A binder for this site on a bacterial tRNA (guanine-N(1)-)-methyltransferase C-terminal domain-containing protein faces a problem of mixed chemistry. Greasy side chains lie among charged and polar groups on helices, next to a loop with exposed backbone. Covering nonpolar surface is generally favorable, but polar groups that lose their water need new partners.

The target sequence is: MQLMFYIALIHYPVYDKNHNIIGTAITSLDIHDIARVCKTYAVKKFFVITPFESQKLLCEKIINHWTDGYGAQYNPSRKEAFESVSVVNDLETALKEIKAAEGKEPLKIVTAARSFDKSISCQELGKIISTGEKPAILLFGTGWGLEESFIKDSDIILKPISGTNSYNHLSARSAVAIILDRLLGKDS

The starting design, a 67-residue minibinder, is: MLDLSKLDELDDPDEIAAFIREAASAGQYREIMDYIMFDSDNPEEYNNILFRFDEGLLLKIADEYYQ

Predicted complex (target, then binder):
């Protein structure tokens, strides 16, 4: 049985380096790599969050290339990964879809640049999600981070990824891969 | 045909957008996408610049690439 586990990559609202609220562009690299990582770890759906019509159209072109177009004929396994990607306007739409599919409100889990008093480790989070009692959606930001309300409205805040030094500037696609392996990896 | 590696020498978003627009006008849509994805040091920045300065161009480049 597949866990009720979901991923969202949020392009709006996020911060720029000057703490202004902005939207960021999707990239084909993020869509391609995150979709494959999500499939590898049996994530039920990968949501791309953007209200901008040009960005939704771009995302749909990337997805359709691999599900129905020329890419689907050459790489059926890649087609399979992209069938679980969905672009939606906002987090609320994604939450409604999860509730409809799973019958329960999902836990909202955010990643943040800094720890909070209530931040937990991936090991602690893994114990929570392994119970299978509620759906869960893990929220990743772009730009210089998620707009503040995502943190305020979250159920769980995940500690930042730490390396061996003070450098911590991972791409979103790398952060997803690391966290998914820590949470759902075969020997975790 | 424009040399897209020149983008590495530009820091001003306006100059970057103008260069990409000129390359697109010369028909270099696939070359632009290939550069951004595989050859550039900062693919996210170029996508964000196009999104900010010319959303239509970004979509058109993708249209040509994913045909």
């Amino acid at each position: 049985m597949q866990l009720m586990f979901y991923i969202a990559l949020i392009h709006y609202p996020v911060y720029d380096k000057n703490h202004n609220i902005i939207g960021t562009a999707i990239t084909s690299l993020d869509i391609h790599d995150i979709a494959r990582v999500c499939k590898t770890y049996a994530v039920k759906k990968f949501f791309v969050i953007t209200p901008f019509e040009s960005q939704k159209l771009l995302c749909e072109k990337i997805i359709n290339h691999w599900t129905d177009g020329y890419g689907a004929q050459y790489n059926p396994s890649r087609k399979e990964a992209f069938e679980s990607v969905s672009v939606v306007n906002d987090l609320e739409t994604a939450l409604k879809e999860i509730k409809a599919a799973e019958g329960k409100e999902p836990l909202k889990i955010v990643t943040a640049a800094r720890s909070f008093d209530k931040s937990i480790s991936c090991q602690e989070l893994g114990k929570i999600i392994s119970t299978g009692e509620k759906p869960a959606i893990l929220l990743f930001g772009t730009g210089w981070g998620l707009e503040e309300s995502f943190i305020k409205d979250s159920d769980i805040i995940l500690k930042p990824i730490s390396g061996t030094n003070s450098y911590n500037h991972l791409s979103a696609r790398s952060a997803v891969a690391i966290i998914l392996d820590r949470l759902l990896g075969k020997d975790s | 045909m424009l040399d897209l590696s020149k983008l590495d020498e530009l820091d001003d978003p306006d100059e970057i957008a103008a260069f990409i627009r000129e390359a697109a006008s010369a028909g270099q849509y696939r070359e632009i996408m290939d550069y951004i994805m595989f050859d550039s040091d900062n693919p996210e920045e170029y996508n964000n610049i196009l999104f900010r300065f010319d959303e239509g161009l970004l979509l058109k480049i993708a249209d040509e690439y994913y045909q």

All structures here are modeled, so read every effect on binding as a prediction rather than a measurement. Each mutant is built on the baseline, meaning the best design so far, and compared with it.

Problem: If we make the swaps M37->L and L59->E, is the binder predicted to hold onto the target any differently?

Solution: Yes, its predicted hold is far weaker, and the baseline stays. Binder L59, in helix 5, rests against target L57 and L58, while M37, in helix 3, only grazes target S28 and L29. The mutant cannot be placed reliably. A charge facing two leucines is a plausible cause, though neither swap is tested alone.

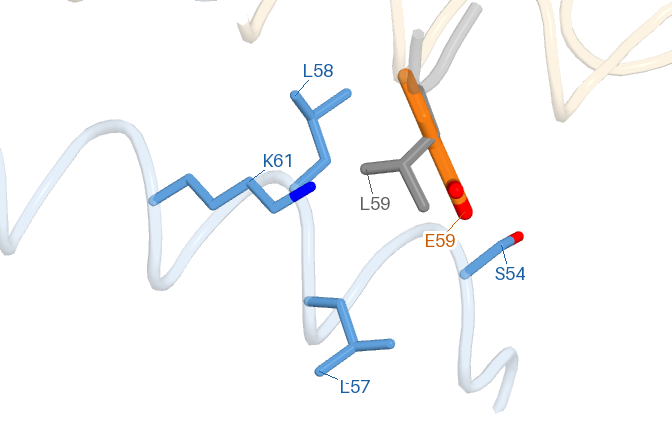
L59->E is shown with target S54, L57, L58 and K61, the old side chain in gray, the new in orange and target residues in blue. In every panel, a dashed line is a polar contact in that particular model; the description keeps to bonds found in a majority of the models.

Problem: If the baseline acquires F38->Y and G56->K, in which direction does modeled binding move?

Solution: Upward, the prediction says, and both swaps carry forward. Neither binder position 38, in helix 3, nor 56, in helix 5, touches the target consistently before or after, so the contacts do not explain the gain.

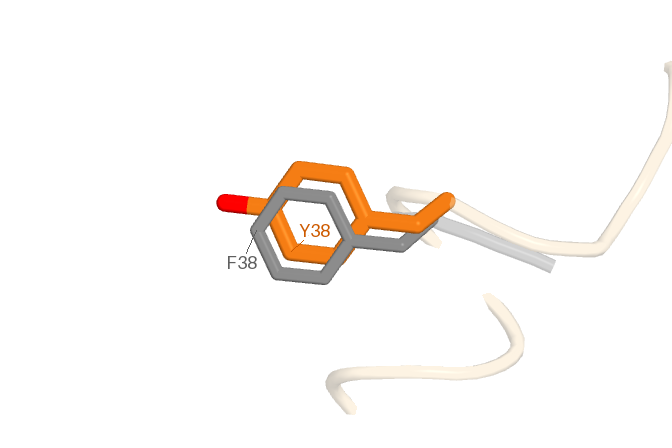
F38->Y is shown with no target residue near enough to draw.

Problem: If you try D34->E and L58->Q in the binder, what outcome do you anticipate?

Solution: An improvement is predicted, and this mutant becomes the baseline. At binder position 58, in helix 5, glutamine keeps the old contact with target L58 and adds a hydrogen bond to target Q55. Its amide-tipped chain seems suited to this partly polar spot. Binder position 34, in helix 3, makes no lasting contact either way, but may still contribute.

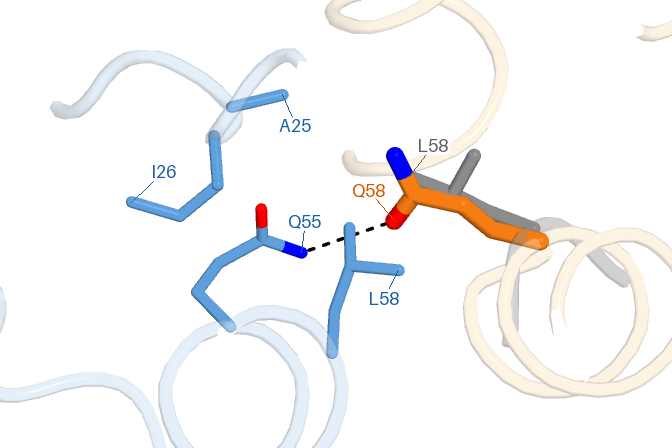
L58->Q is shown with target A25, I26, Q55 and L58.

Problem: Explain what F51->L and Q58->N do to computed binding.

Solution: They severely impair predicted binding and are dropped. Binder F51, in helix 4, nestles among target T24, A25, F52 and Q55, and binder Q58 reaches target Q55 and L58. No dependable arrangement emerges for the mutant. Both replacements are smaller, so they may fall short of these partners.

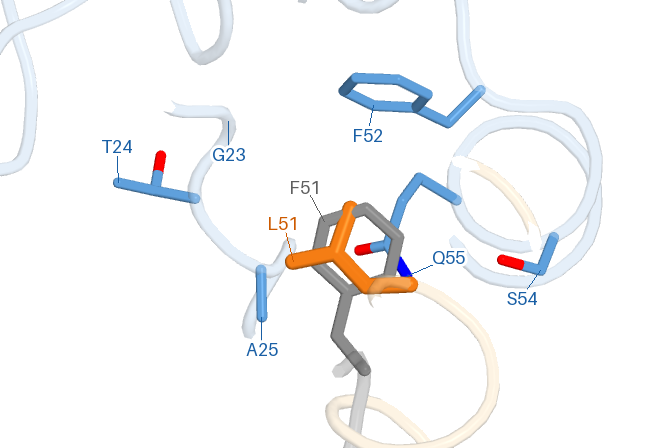
F51->L is shown with target G23, T24, A25, F52, S54 and Q55.

Problem: How does the predicted binding of the E44->T, Y66->F mutant compare with that of the baseline?

Solution: Comparable binding is predicted, so the baseline stands. Binder E44, in helix 4, forms a salt bridge with target R173 but sits near the like charge of target D30. Threonine gives up both and just brushes target T27, so the effects may cancel. At binder position 66, in helix 5, phenylalanine still lies against target I62 and H65, and the lost hydrogen bond to target S28 appears dispensable.

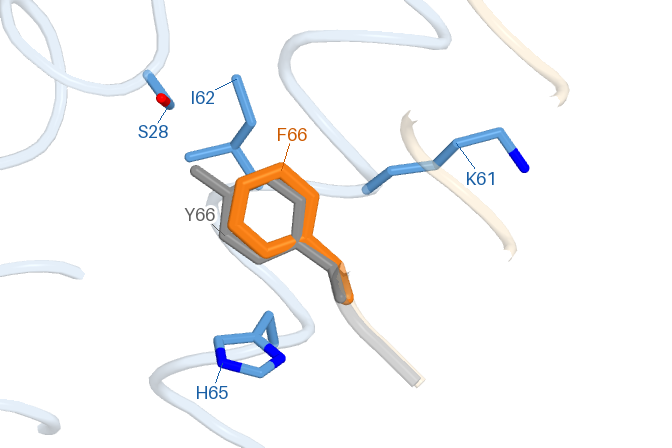
Y66->F is shown with target S28, K61, I62 and H65.

Problem: With M37->L and Y66->T swapped in, does the binder's modeled hold change?

Solution: Yes, it is predicted to loosen, and neither swap is kept. Binder L37 meets target L29 more fully than methionine does, but T66 loses tyrosine's contacts with target S28, I62 and H65. Binder Y65 picks up target S28 and H65, and binder E44 picks up target T27, yet these gains apparently cannot replace the ring.

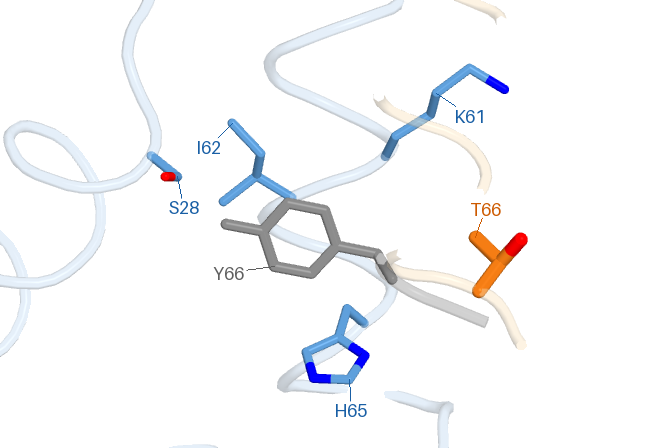
Y66->T is shown with target S28, K61, I62 and H65.

Problem: Suppose the baseline acquires Y38->M and E44->S. Which way is binding expected to go?

Solution: Steeply downward in the prediction, so the baseline is unchanged. Binder position 38 has no stable contact in either form. Binder S44 loses the salt bridge to target R173 and only skims target T27. Threonine does the same without an overall penalty, so the contacts leave this drop unexplained.

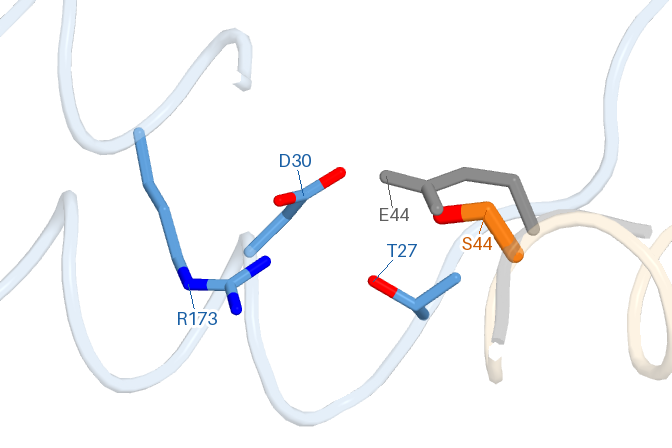
E44->S is shown with target T27, D30 and R173.

Problem: What do you anticipate for binding if you try N47->K and Q58->E?

Solution: A large decline is predicted, and the pair is discarded. Binder N47, in helix 4, leans on target T27, while binder Q58 engages target Q55 and L58. The mutant's placement is too uncertain to read contacts from. Both swaps put charge against uncharged partners, which may be costly.

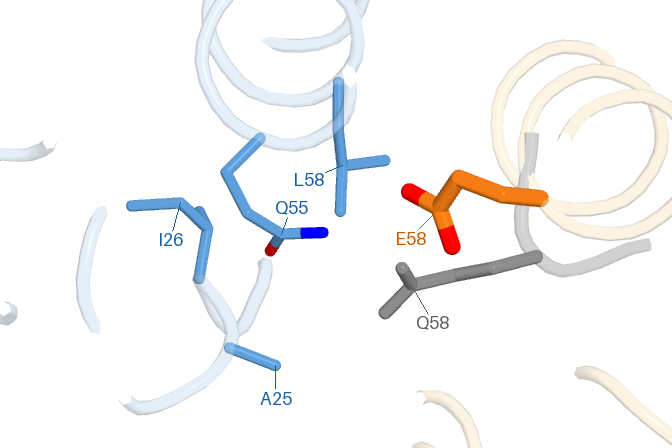
Q58->E, laid onto the earlier design's pose, is shown with target A25, I26, Q55 and L58.

Problem: Explain the predicted effect of E55->Q and L59->D on binding.

Solution: They impair modeled binding and are left behind. At binder position 55, in helix 5, glutamine preserves the packing and hydrogen bond with target S54. Binder D59 gains a salt bridge to target K61 but surrenders leucine's contacts with target S54, L57 and L58, suggesting that nonpolar coverage is worth more here than an ion pair.

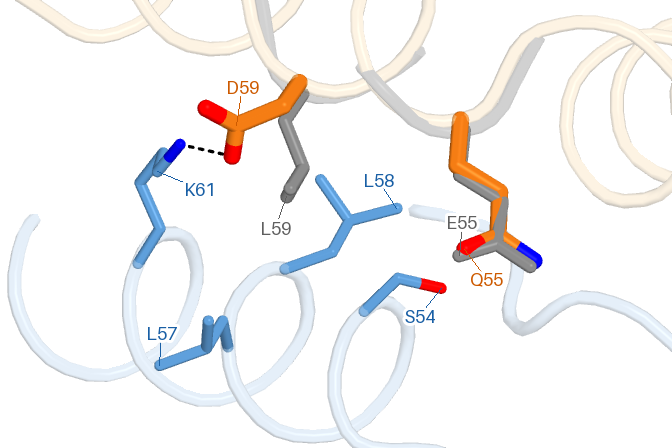
L59->D and E55->Q are shown with target S54, L57, L58 and K61.

Problem: How is the E44->N, E55->K, A62->L mutant expected to bind relative to the baseline?

Solution: It is predicted to bind much more weakly, and the baseline remains. Binder L62, in helix 5, presses on target L58, K61 and I62, where alanine hardly reaches the first two, and binder L59 gains contact with target K61. However, binder N44 loses the salt bridge to target R173, and K55 loses the hydrogen bond to target S54. Extra packing is no guarantee of improvement, and no single swap can be blamed.

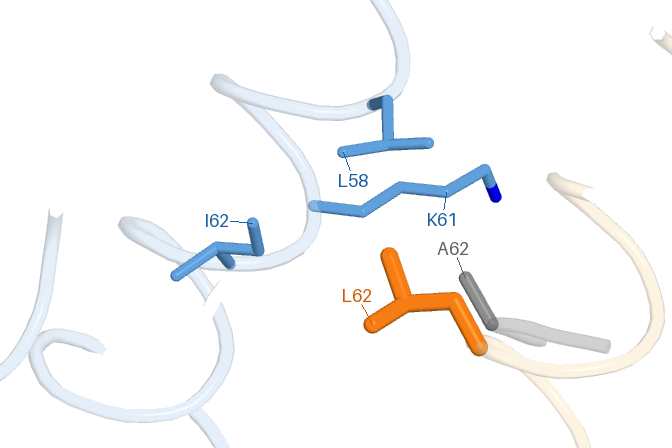
A62->L is shown with target L58, K61 and I62.

Problem: If we swap in E44->N and D63->E, is the binder expected to grip any differently?

Solution: Yes, its computed grip weakens, so both are set aside. Binder D63, in helix 5, lies against target K61 and forms a salt bridge with it. The longer glutamate scarcely meets that lysine, suggesting that geometry matters alongside charge. Binder N44 again trades its bridge to target R173 for glancing contact with target T27 and D30, so either swap may be responsible.

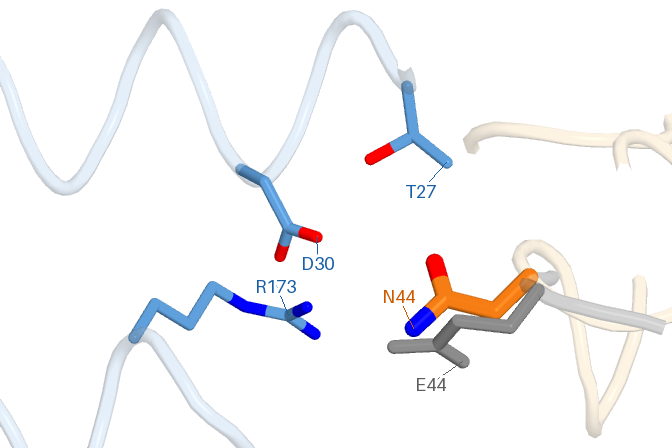
E44->N is shown with target T27, D30 and R173.

Problem: Where does predicted binding move if the baseline acquires M33->H and P43->Y?

Solution: It is expected to rise, and this mutant becomes the baseline. Binder P43, in helix 4, touches only target L29. Tyrosine spans target T27 and L29 and hydrogen-bonds to target D30, a plausible match for a ring with a polar tip. Binder H33, in helix 3, newly grazes target S28. Elsewhere, binder M37 gains contact with target T27 and binder Y38 hydrogen-bonds to target S28, while E44 loses its bridge to target R173.

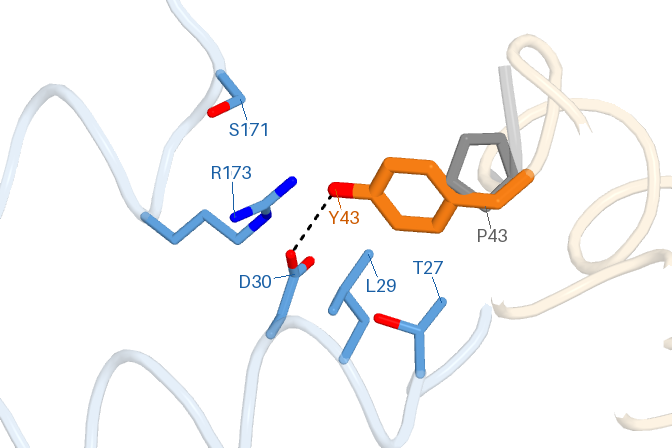
P43->Y is shown with target T27, L29, D30, S171 and R173.

Problem: If you try N47->S, R52->Y and E55->P, what do you anticipate?

Solution: Predicted binding improves, and all three carry forward. Binder R52, in helix 4, has no regular partner, whereas tyrosine settles against target G23 and hydrogen-bonds to its backbone, which glycine leaves accessible. This may outweigh several losses. Binder S47 only brushes target A25 and T27, P55 gives up the hydrogen bond to target S54, M37 leaves target S28 and L29, and Y38 loses its bond to target S28.

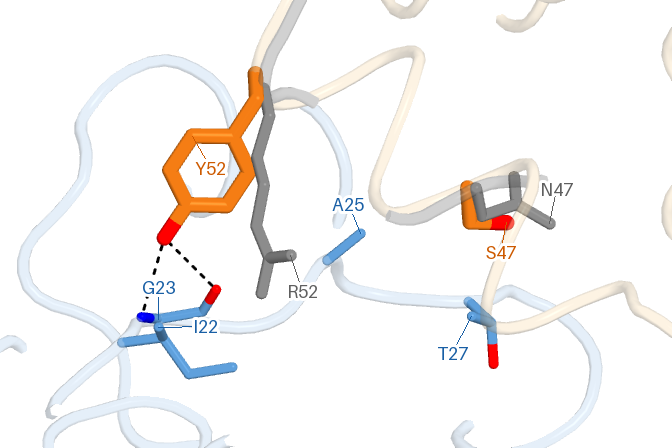
N47->S and R52->Y are shown with target I22, G23, A25 and T27.

Problem: Explain how F51->Y and L59->E affect predicted binding.

Solution: They greatly impair computed binding and are not adopted. The mutant has no trustworthy placement. In the baseline, binder F51 sits among target T24, A25, F52 and Q55, and binder L59 covers target S54, L57, L58 and K61. A hydroxyl at the first spot or a charge at the second may be hard to bury.

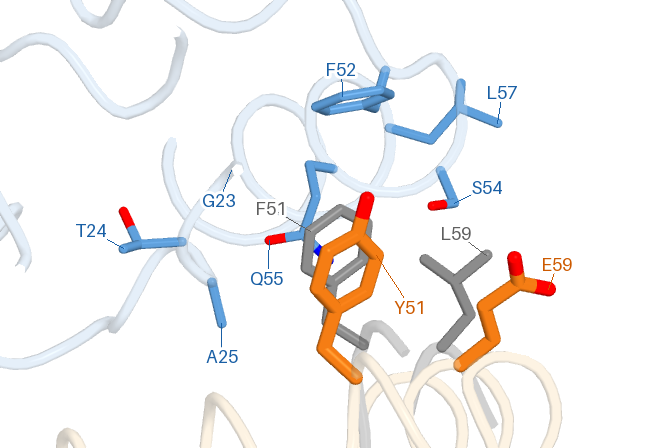
F51->Y and L59->E are shown with target G23, T24, A25, F52, S54, Q55 and L57.

Problem: Is the Y38->I, Q58->E, L59->F mutant predicted to bind any differently from the baseline?

Solution: Yes, its predicted binding is far weaker, so the baseline holds. Binder position 38 still grazes target L29, and E58 keeps glutamine's contacts with target Q55 and L58. Binder F59 retains target L57 and L58 but loses target S54 and K61, and binder Y43 no longer bonds to target D30. The new charge and the ring's different shape could both contribute.

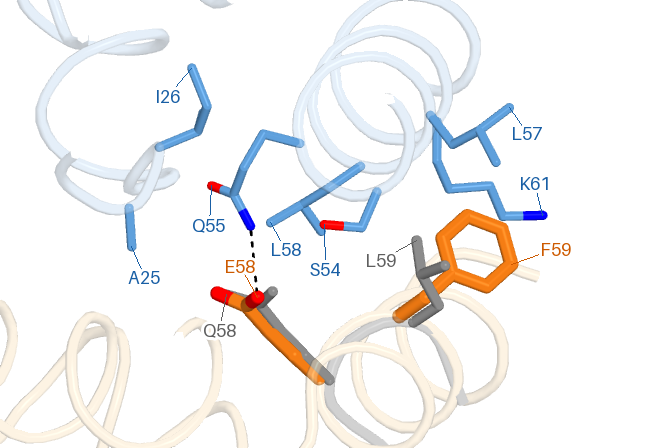
L59->F and Q58->E are shown with target A25, I26, S54, Q55, L57, L58 and K61.

Problem: If we swap in Y43->D and F51->I, is the binder expected to hold on any differently?

Solution: Yes, its predicted hold weakens sharply, and the swaps are dropped. Binder Y43 covers target T27, L29 and D30 and hydrogen-bonds to target D30 and R173. Aspartate keeps none of this, perhaps because target D30 repels it. Binder I51 retains phenylalanine's partners, but the whole binder shifts: Y52 meets target F52, Q58 leaves target L58, and E44 moves away from target D30.

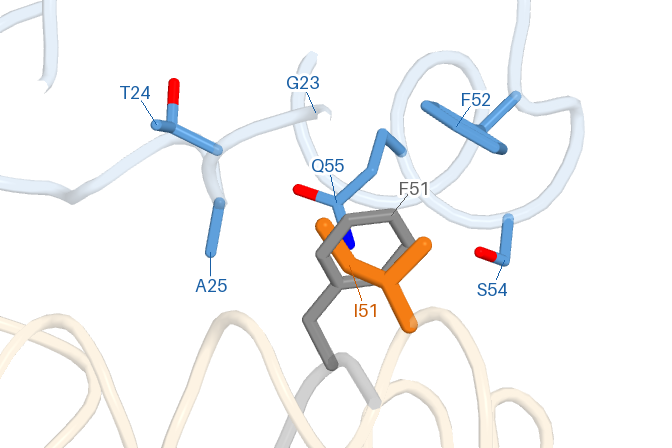
F51->I is shown with target G23, T24, A25, F52, S54 and Q55.

The best design overall carries M33->H, D34->E, F38->Y, P43->Y, N47->S, R52->Y, E55->P, G56->K and L58->Q. It is predicted to bind far better than the starting design, and its interface is modeled with confidence.

Its sequence is: MLDLSKLDELDDPDEIAAFIREAASAGQYREIHEYIMYDSDNYEEYSNILFYFDPKLQLKIADEYYQ

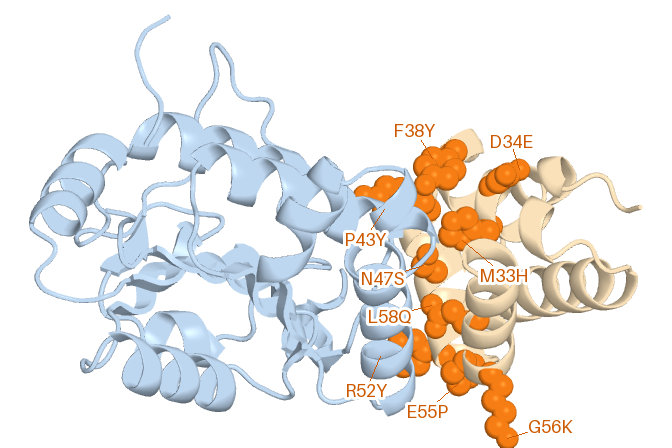
The whole final complex is shown with the target in pale blue, the binder in pale orange and side chains that differ from the start as orange spheres.

The predictions favor an interface carried by binder helices 4 and 5, although every mutant combines swaps, so each preference is an inference. On helix 4, they favor phenylalanine at 51 against target T24, A25, F52 and Q55, flanked by tyrosines that both pack and hydrogen-bond: Y43 by target D30 and R173, and Y52 on target G23. Binder N48, never varied, bonds to the backbone of target A25.

On helix 5, they favor neutral glutamine at 58 for target Q55, leucine at 59 for target L57 and L58, aspartate at 63 for target K61, and an aromatic ring at 66 for target I62 and H65. They disfavor mutants that put acidic side chains at binder positions 43, 58 or 59, replace F51, or remove the ring at 66.